A glutamate stands out on one helix of AcpK, a polyketide biosynthesis acyl-carrier protein from Actinomycetes: a negative charge set among exposed valines and leucines. Our binder is a nanobody directed at this mixed surface.

Target sequence: MTAPRPPRGGRAEVERAILAAVAEIVPGVARADITADKHLRDLGADSVDRVEIILSVLDRLGVREPLASFSDLPNIGALTEFLYERMGK

Starting nanobody: QVQLQESGGGLVQAGGSLRLSCAVSGITVSIYNMYWYRQAPGKQRELVAIILDNGEPHYADSAKGRFTISRDNTKNTVYLQMDNLKPEDTAVYYCNAKDSNGSYWGQGTQVTVSS

Backbone model:
Amino acid sequence: MTAPRPPRGGRAEVERAILAAVAEIVPGVARADITADKHLRDLGADSVDRVEIILSVLDRLGVREPLASFSDLPNIGALTEFLYERMGK
Amino acid sequence: QVQLQESGGGLVQAGGSLRLSCAVSGITVSIYNMYWYRQAPGKQRELVAIILDNGEPHYADSAKGRFTISRDNTKNTVYLQMDNLKPEDTAVYYCNAKDSNGSYWGQGTQVTVSS
């Protein structure tokens, strides 16, 4: 049986994990405001919230990566691509 | 049979200090990220501090400069030193660890800061 077009599970899975973590950890953020061009601080996450978000996403995706690897990522889009590359390997 | 037992809470005047302890058995604190949360009546539980497995601490903005998270690996214990306490710090404080199986929580210790 020929499968339809491949699902976008890898990147979409990362995006869903980020959305879920932000919604849980930073209350009051509208889902529509969680966009690739935003840094997590732009959503109201203080530094401990951002650490908690990253740790939650890493755990959900089964990705092992030092926290320092995330310090220079400029926005959620970069975060998504960085994590997706780690899942695909 | 992971157990986390908080202690050190109590009643203190504003400006005072308390040191909370979290005695841990069943897991080794030095290989886990360890968390302190607090919950005031009628409010959502909020994260106060993290100590990572490598020893690096992180703090909520409300805690920076007043609270210090630390651990003693020989006693398998995590601490939260709380200085310059304010009435808005009044809450039940919980110690927490997480792994792939979920979360481990203590019973909590009450901190009450009177004006």

Every structure and binding effect described here is a computational prediction, not a measurement. Numbering runs sequentially along each chain, without an antibody scheme.

That glutamate is target E52, and it initially accepts a hydrogen bond from binder Y37. The binder's L47 lies against target V48 and E52, its I50 against V48 and V51, its H58 against V51 and its L52 against L67. Framework D61 and K64 hydrogen-bond to target D46 and S47, respectively. Each variant is built on, and compared with, the best design so far, called the template.

## N33R/N54D/Y59M

With N33R/N54D/Y59M, predicted affinity increases. In CDR1, N33 only grazes target L55, whereas the longer arginine lies against it and forms a salt bridge with target D59. Binder Y35 and K98 also engage E52, and D61 gains a hydrogen bond to S47. Positions 54 and 59 make little or no contact before or after, but the credit cannot be divided. All three mutations enter the template.

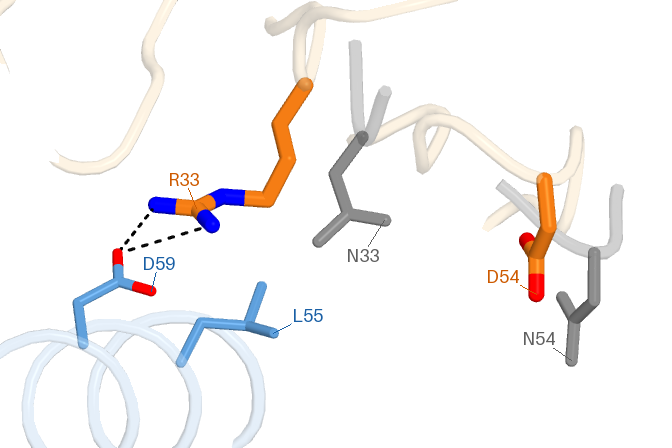
N33R and N54D with target L55 and D59, showing old side chains in gray, new ones in orange and target residues in blue. Dashes in these pictures mark polar contacts in a single prediction; a bond that most other predictions lack is treated as absent in the text.

## R33V/I50M

R33V/I50M is predicted to weaken binding greatly. Valine cannot pair with target D59, and flexible methionine replaces a branched CDR2 side chain seated on V48, V51 and E52. The variant has no reliable pose, so either explanation is an inference.

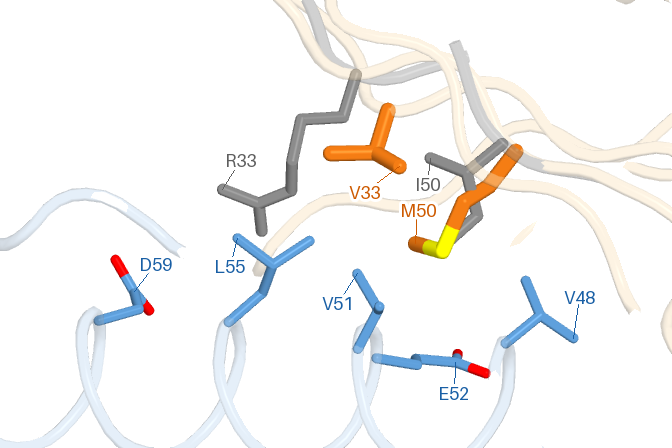
R33V and I50M with target V48, V51, E52, L55 and D59.

## Y35R/I50V/L52Y

Y35R/I50V/L52Y is expected to hurt badly. Arginine might seem a natural partner for target E52, where Y35 rests, but it arrives with a shorter side chain over the target valines and a bulkier one beside L55. The nanobody can no longer be placed with confidence.

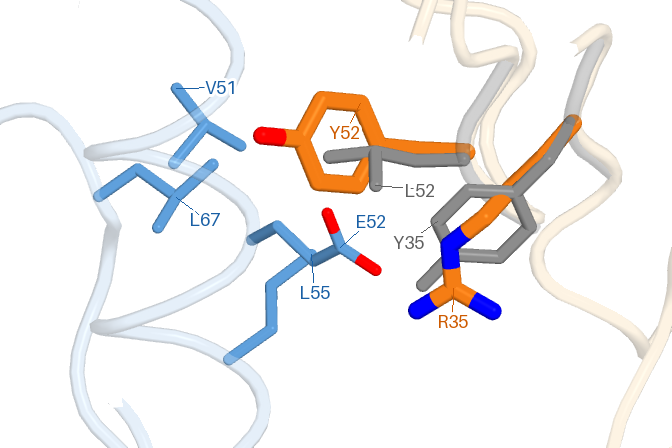
Y35R and L52Y laid onto the template's pose, with target V51, E52, L55 and L67.

## R33K/H58V

For R33K/H58V, predicted affinity decreases sharply. Lysine keeps the charge but has less reach toward target D59, while valine may be too small to span V51 and L67 as H58 does. No dependable pose emerges to check either idea.

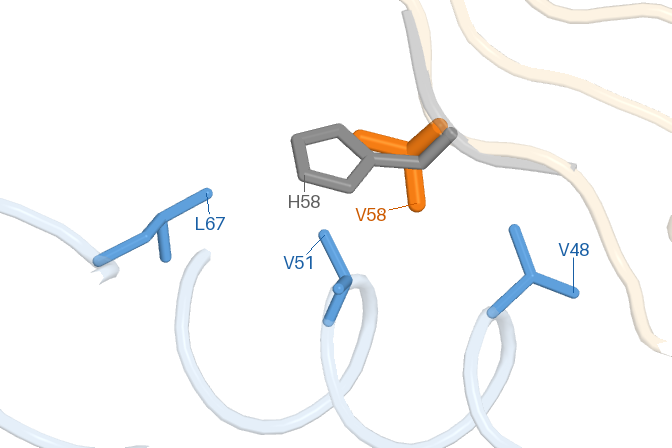
H58V laid onto the template's pose, with target V48, V51 and L67.

## R33N/M59Y

Restoring two starting residues, R33N/M59Y is predicted to impair binding severely. The salt bridge to target D59 disappears, along with the contacts gained by binder Y35, D61 and K98. Either residue at binder position 59 merely brushes S47 and V48. Only N54D remains, so it cannot by itself account for the earlier gain.

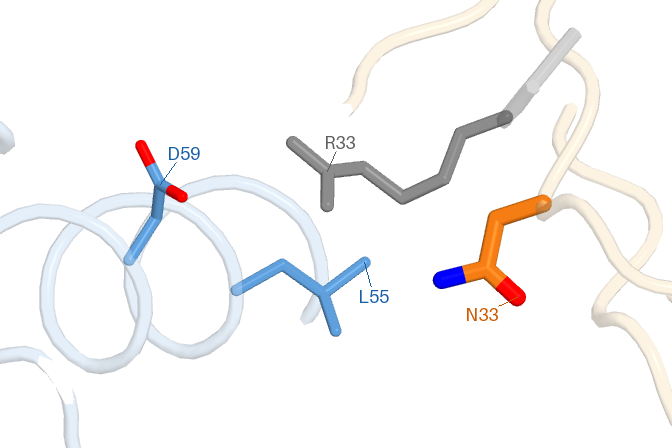
R33N with target L55 and D59.

## I50M/H58L/S100D

I50M/H58L/S100D is expected to reduce affinity greatly. Two side chains covering target V51 change shape, and CDR3 acquires a carboxylate where S100 rests on target D59. Poorer fit and charge repulsion are both plausible, though the pose is uncertain.

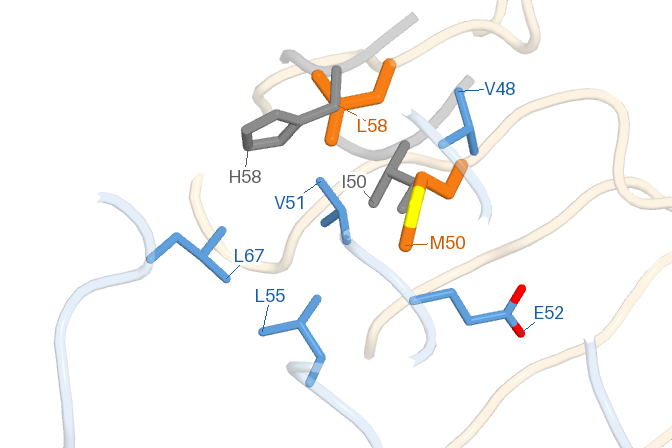
I50M and H58L with target V48, V51, E52, L55 and L67.

## R33N/D99I

R33N/D99I leaves predicted affinity about the same, and the template stays. The salt bridges to target D59 and E52 are lost again, but binder Y37 now leans on E52 and I50 on L55. Position 99 has no lasting contact either way. R33 thus appears dispensable here: perhaps I99 compensates indirectly, or the retained M59 matters more than its contacts suggest.

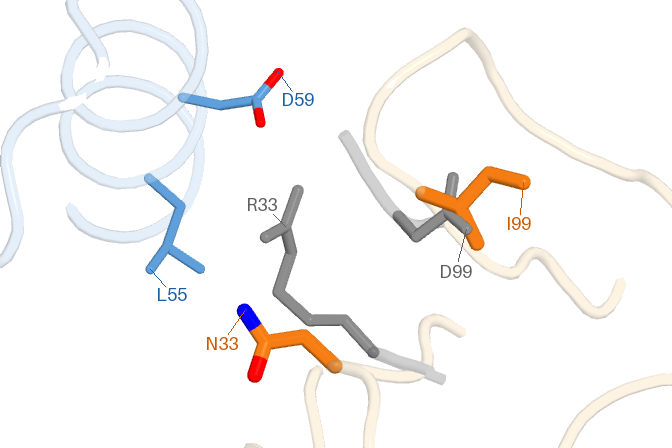
R33N and D99I with target L55 and D59.

## R33Y/I50E

R33Y/I50E is expected to hurt considerably, and it yields no convincing pose. Tyrosine removes the charge facing target D59. Glutamate would put an acid against V48, V51 and the already negative E52, probably a poor exchange for isoleucine.

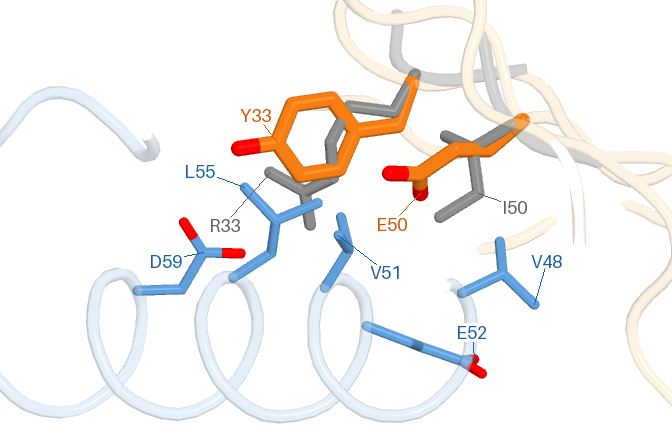
R33Y and I50E laid onto the template's pose, with target V48, V51, E52, L55 and D59.

## R33D/L52F/S100G

With R33D/L52F/S100G, predicted affinity decreases steeply. Aspartate would face target D59 with a like charge, phenylalanine adds bulk near L55, and glycine removes the serine that touches D59. Repulsion is an obvious suspect, but the mutations come together and the pose is unresolved.

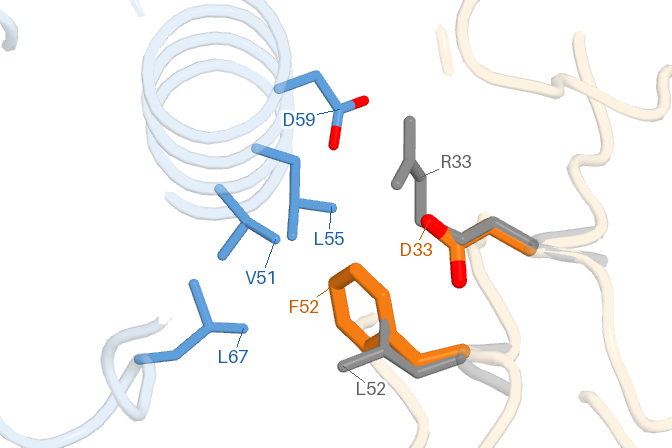
R33D and L52F laid onto the template's pose, with target V51, L55, D59 and L67.

## V29I/D53N

V29I/D53N is predicted to improve binding and is carried forward. Neither position makes steady contact before or after, so the contacts do not explain the gain. Removing a negative charge may suit this acidic site at a distance.

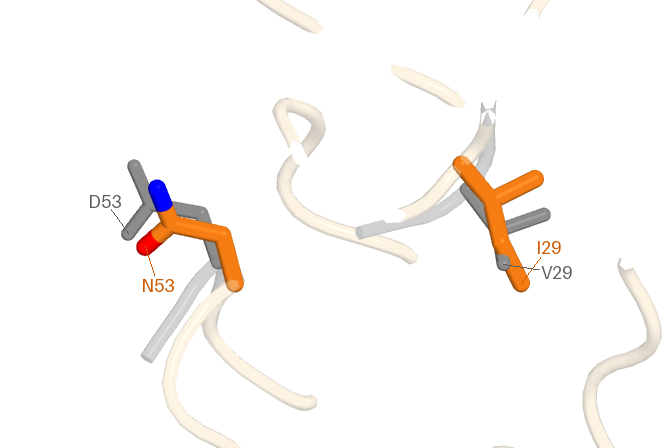
V29I and D53N, with no target residue close enough to draw.

## Y35R/L52Q

Y35R/L52Q is predicted to weaken binding substantially. In the new template, Y35 both rests on target E52 and hydrogen-bonds to it, while binder L52 skims L55 and L67. Arginine may fit poorly, and polar glutamine may suit those leucines less well. No trustworthy pose remains.

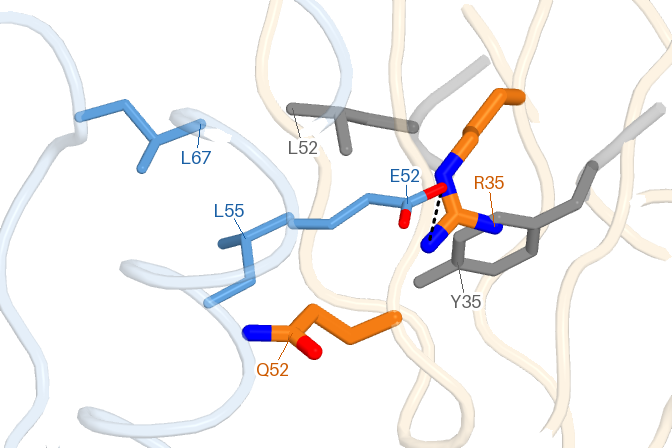
Y35R and L52Q with target E52, L55 and L67.

## Y35H/H58A

Y35H/H58A is expected to reduce affinity. Histidine preserves both of tyrosine's interactions with target E52, but alanine gives up V51 and L67 and scarcely reaches V48. That lost packing is a plausible cause, and new salt bridges from binder R33 to E52 and K98 to E24 do not rescue the variant.

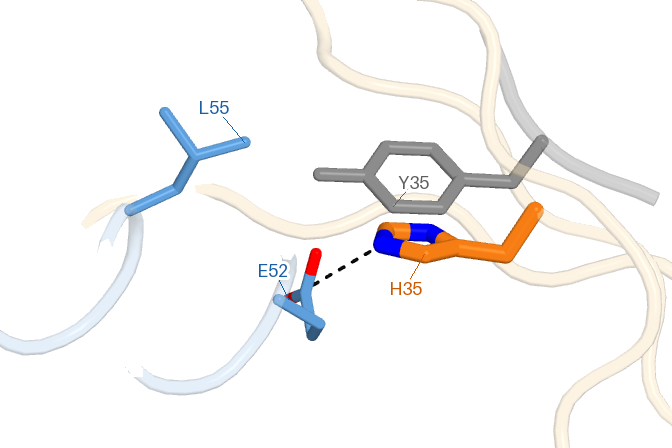
Y35H with target E52 and L55.

## Y35H/M59G

For Y35H/M59G, predicted affinity decreases. H35 again holds target E52, joined by R33, but binder K64 loses its hydrogen bond to S47. Glycine keeps methionine's faint contacts yet may loosen the backbone leading to K64. Since this variant and the previous one share H35, histidine could also carry a cost.

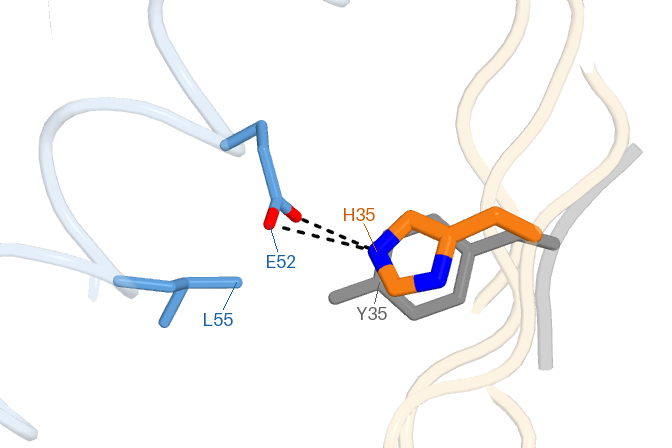
Y35H in this variant, with target E52 and L55.

## L52Y/H58I/K98R

L52Y/H58I/K98R is predicted to impair binding heavily. Arginine could in principle keep K98's salt bridge to target E52, but the two CDR2 mutations reshape the surface facing V51, L55 and L67. Without a credible pose, the cause stays open.

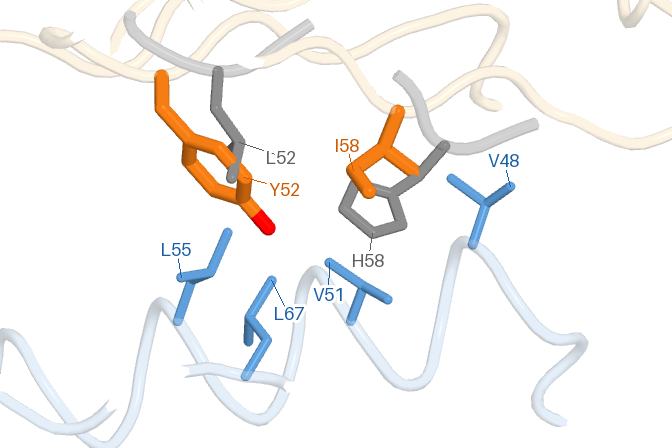
L52Y and H58I with target V48, V51, L55 and L67.

## Y35L/G102D

Y35L/G102D is expected to enhance affinity, and both mutations join the template. Leucine stays against target E52 without tyrosine's hydrogen bond, and binder D61 loses its bond to S47. Meanwhile R33 adds a salt bridge to E52, and K98 one to E24.

A smaller residue at 35 may give these basic side chains room, but the same bridges appear with Y35H/H58A, so they cannot be the whole explanation. D102, like the glycine it replaces, makes no stable contact, though it may contribute indirectly.

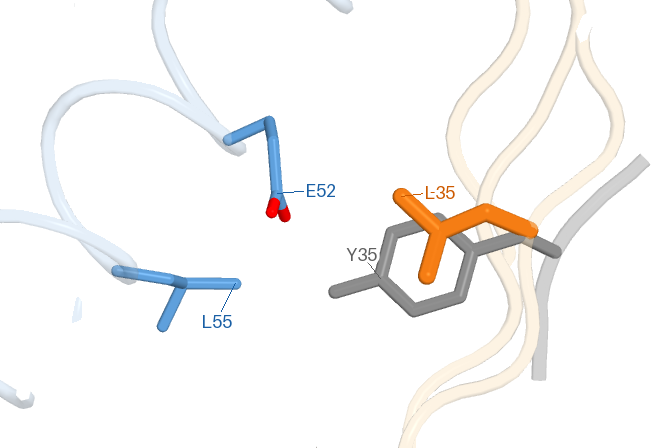
Y35L with target E52 and L55.

## R33K/I50L

R33K/I50L is expected to hurt. Lysine retains the bridge to target E52 but loses D59 and L55, while leucine keeps V48 and E52 but lets go of V51. Both mutations conserve chemistry yet cover less of the helix, suggesting that reach and branching matter.

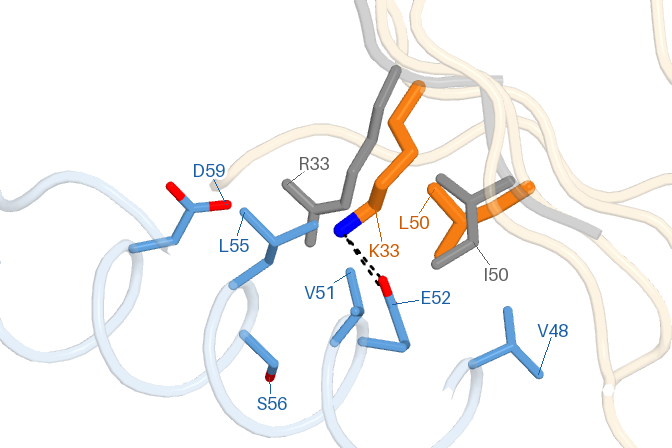
R33K and I50L with target V48, V51, E52, L55, S56 and D59.

## R33Y/I50V/L52Y

With R33Y/I50V/L52Y, predicted affinity decreases greatly, and no clear pose is found. Y33 cannot replace the salt bridges to target E52 and D59, V50 offers the target valines less surface, and Y52 may crowd the nearby leucines.

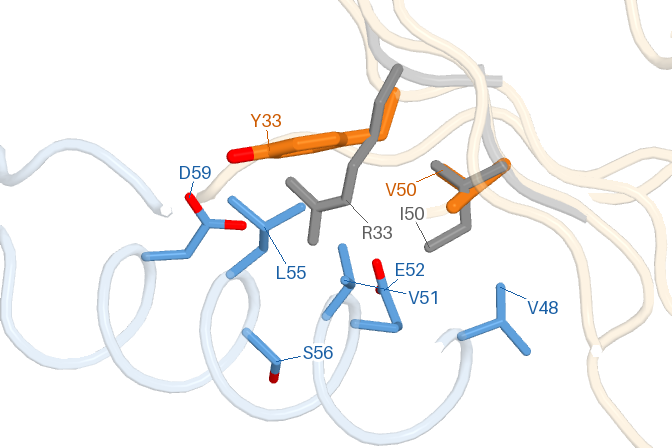
R33Y and I50V laid onto the template's pose, with target V48, V51, E52, L55, S56 and D59.

## R33K/L52F/S100T

R33K/L52F/S100T is predicted to weaken binding severely. Lysine may again fail to span target E52 and D59, while phenylalanine adds bulk near L55 and L67, and threonine a methyl group beside D59. The pose is too uncertain to confirm any of this.

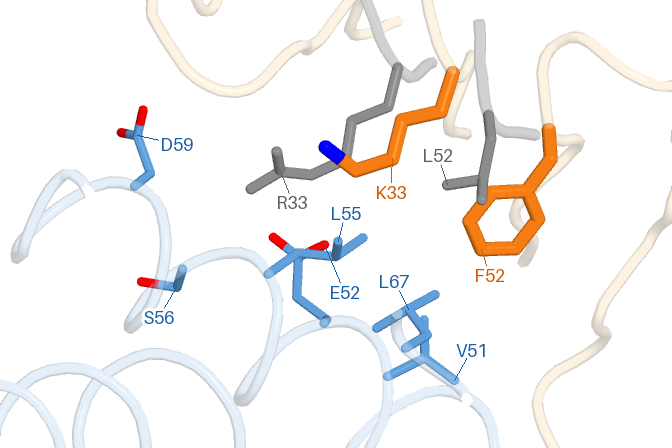
R33K and L52F with target V51, E52, L55, S56, D59 and L67.

## What AcpK wants from a binder

The best design carries V29I/N33R/Y35L/D53N/N54D/Y59M/G102D. Its predicted binding is far stronger than the starting nanobody's, and its interface is modelled with confidence.

Final sequence: QVQLQESGGGLVQAGGSLRLSCAVSGITISIYRMLWYRQAPGKQRELVAIILNDGEPHMADSAKGRFTISRDNTKNTVYLQMDNLKPEDTAVYYCNAKDSNDSYWGQGTQVTVSS

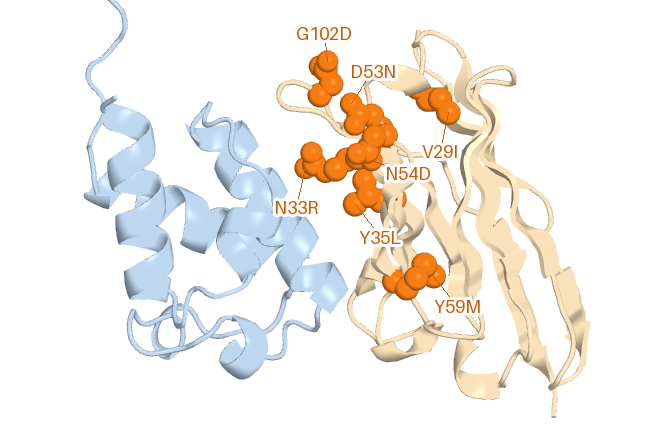
The final complex, with the target pale blue, the binder pale orange and side chains that differ from the start as orange spheres.

The predictions favor long, basic side chains facing the target's acids: binder R33 spans E52 and D59 while lying on L55, and K98 pairs with E24 and E52. Alongside them, they favor medium-sized aliphatic residues, with binder L35, L47 and I50 together covering V48, V51 and E52, and the H58 ring against V51. Small, neutral S100 sits on target D59, while framework Q44, D61 and K64 meet P27, D46 and S47, the D61 backbone hydrogen bond persisting despite the like charge nearby.

They disfavor acids at binder positions 33, 50 and 100, arginine or histidine at 35, aromatics or glutamine at 52, and every tested replacement of I50 or H58. Each of these is seen only in combination with other mutations, so the firmest lesson is the overall pattern: keep a close nonpolar fit over the target's valines, and place positive charge within reach of the acids around them.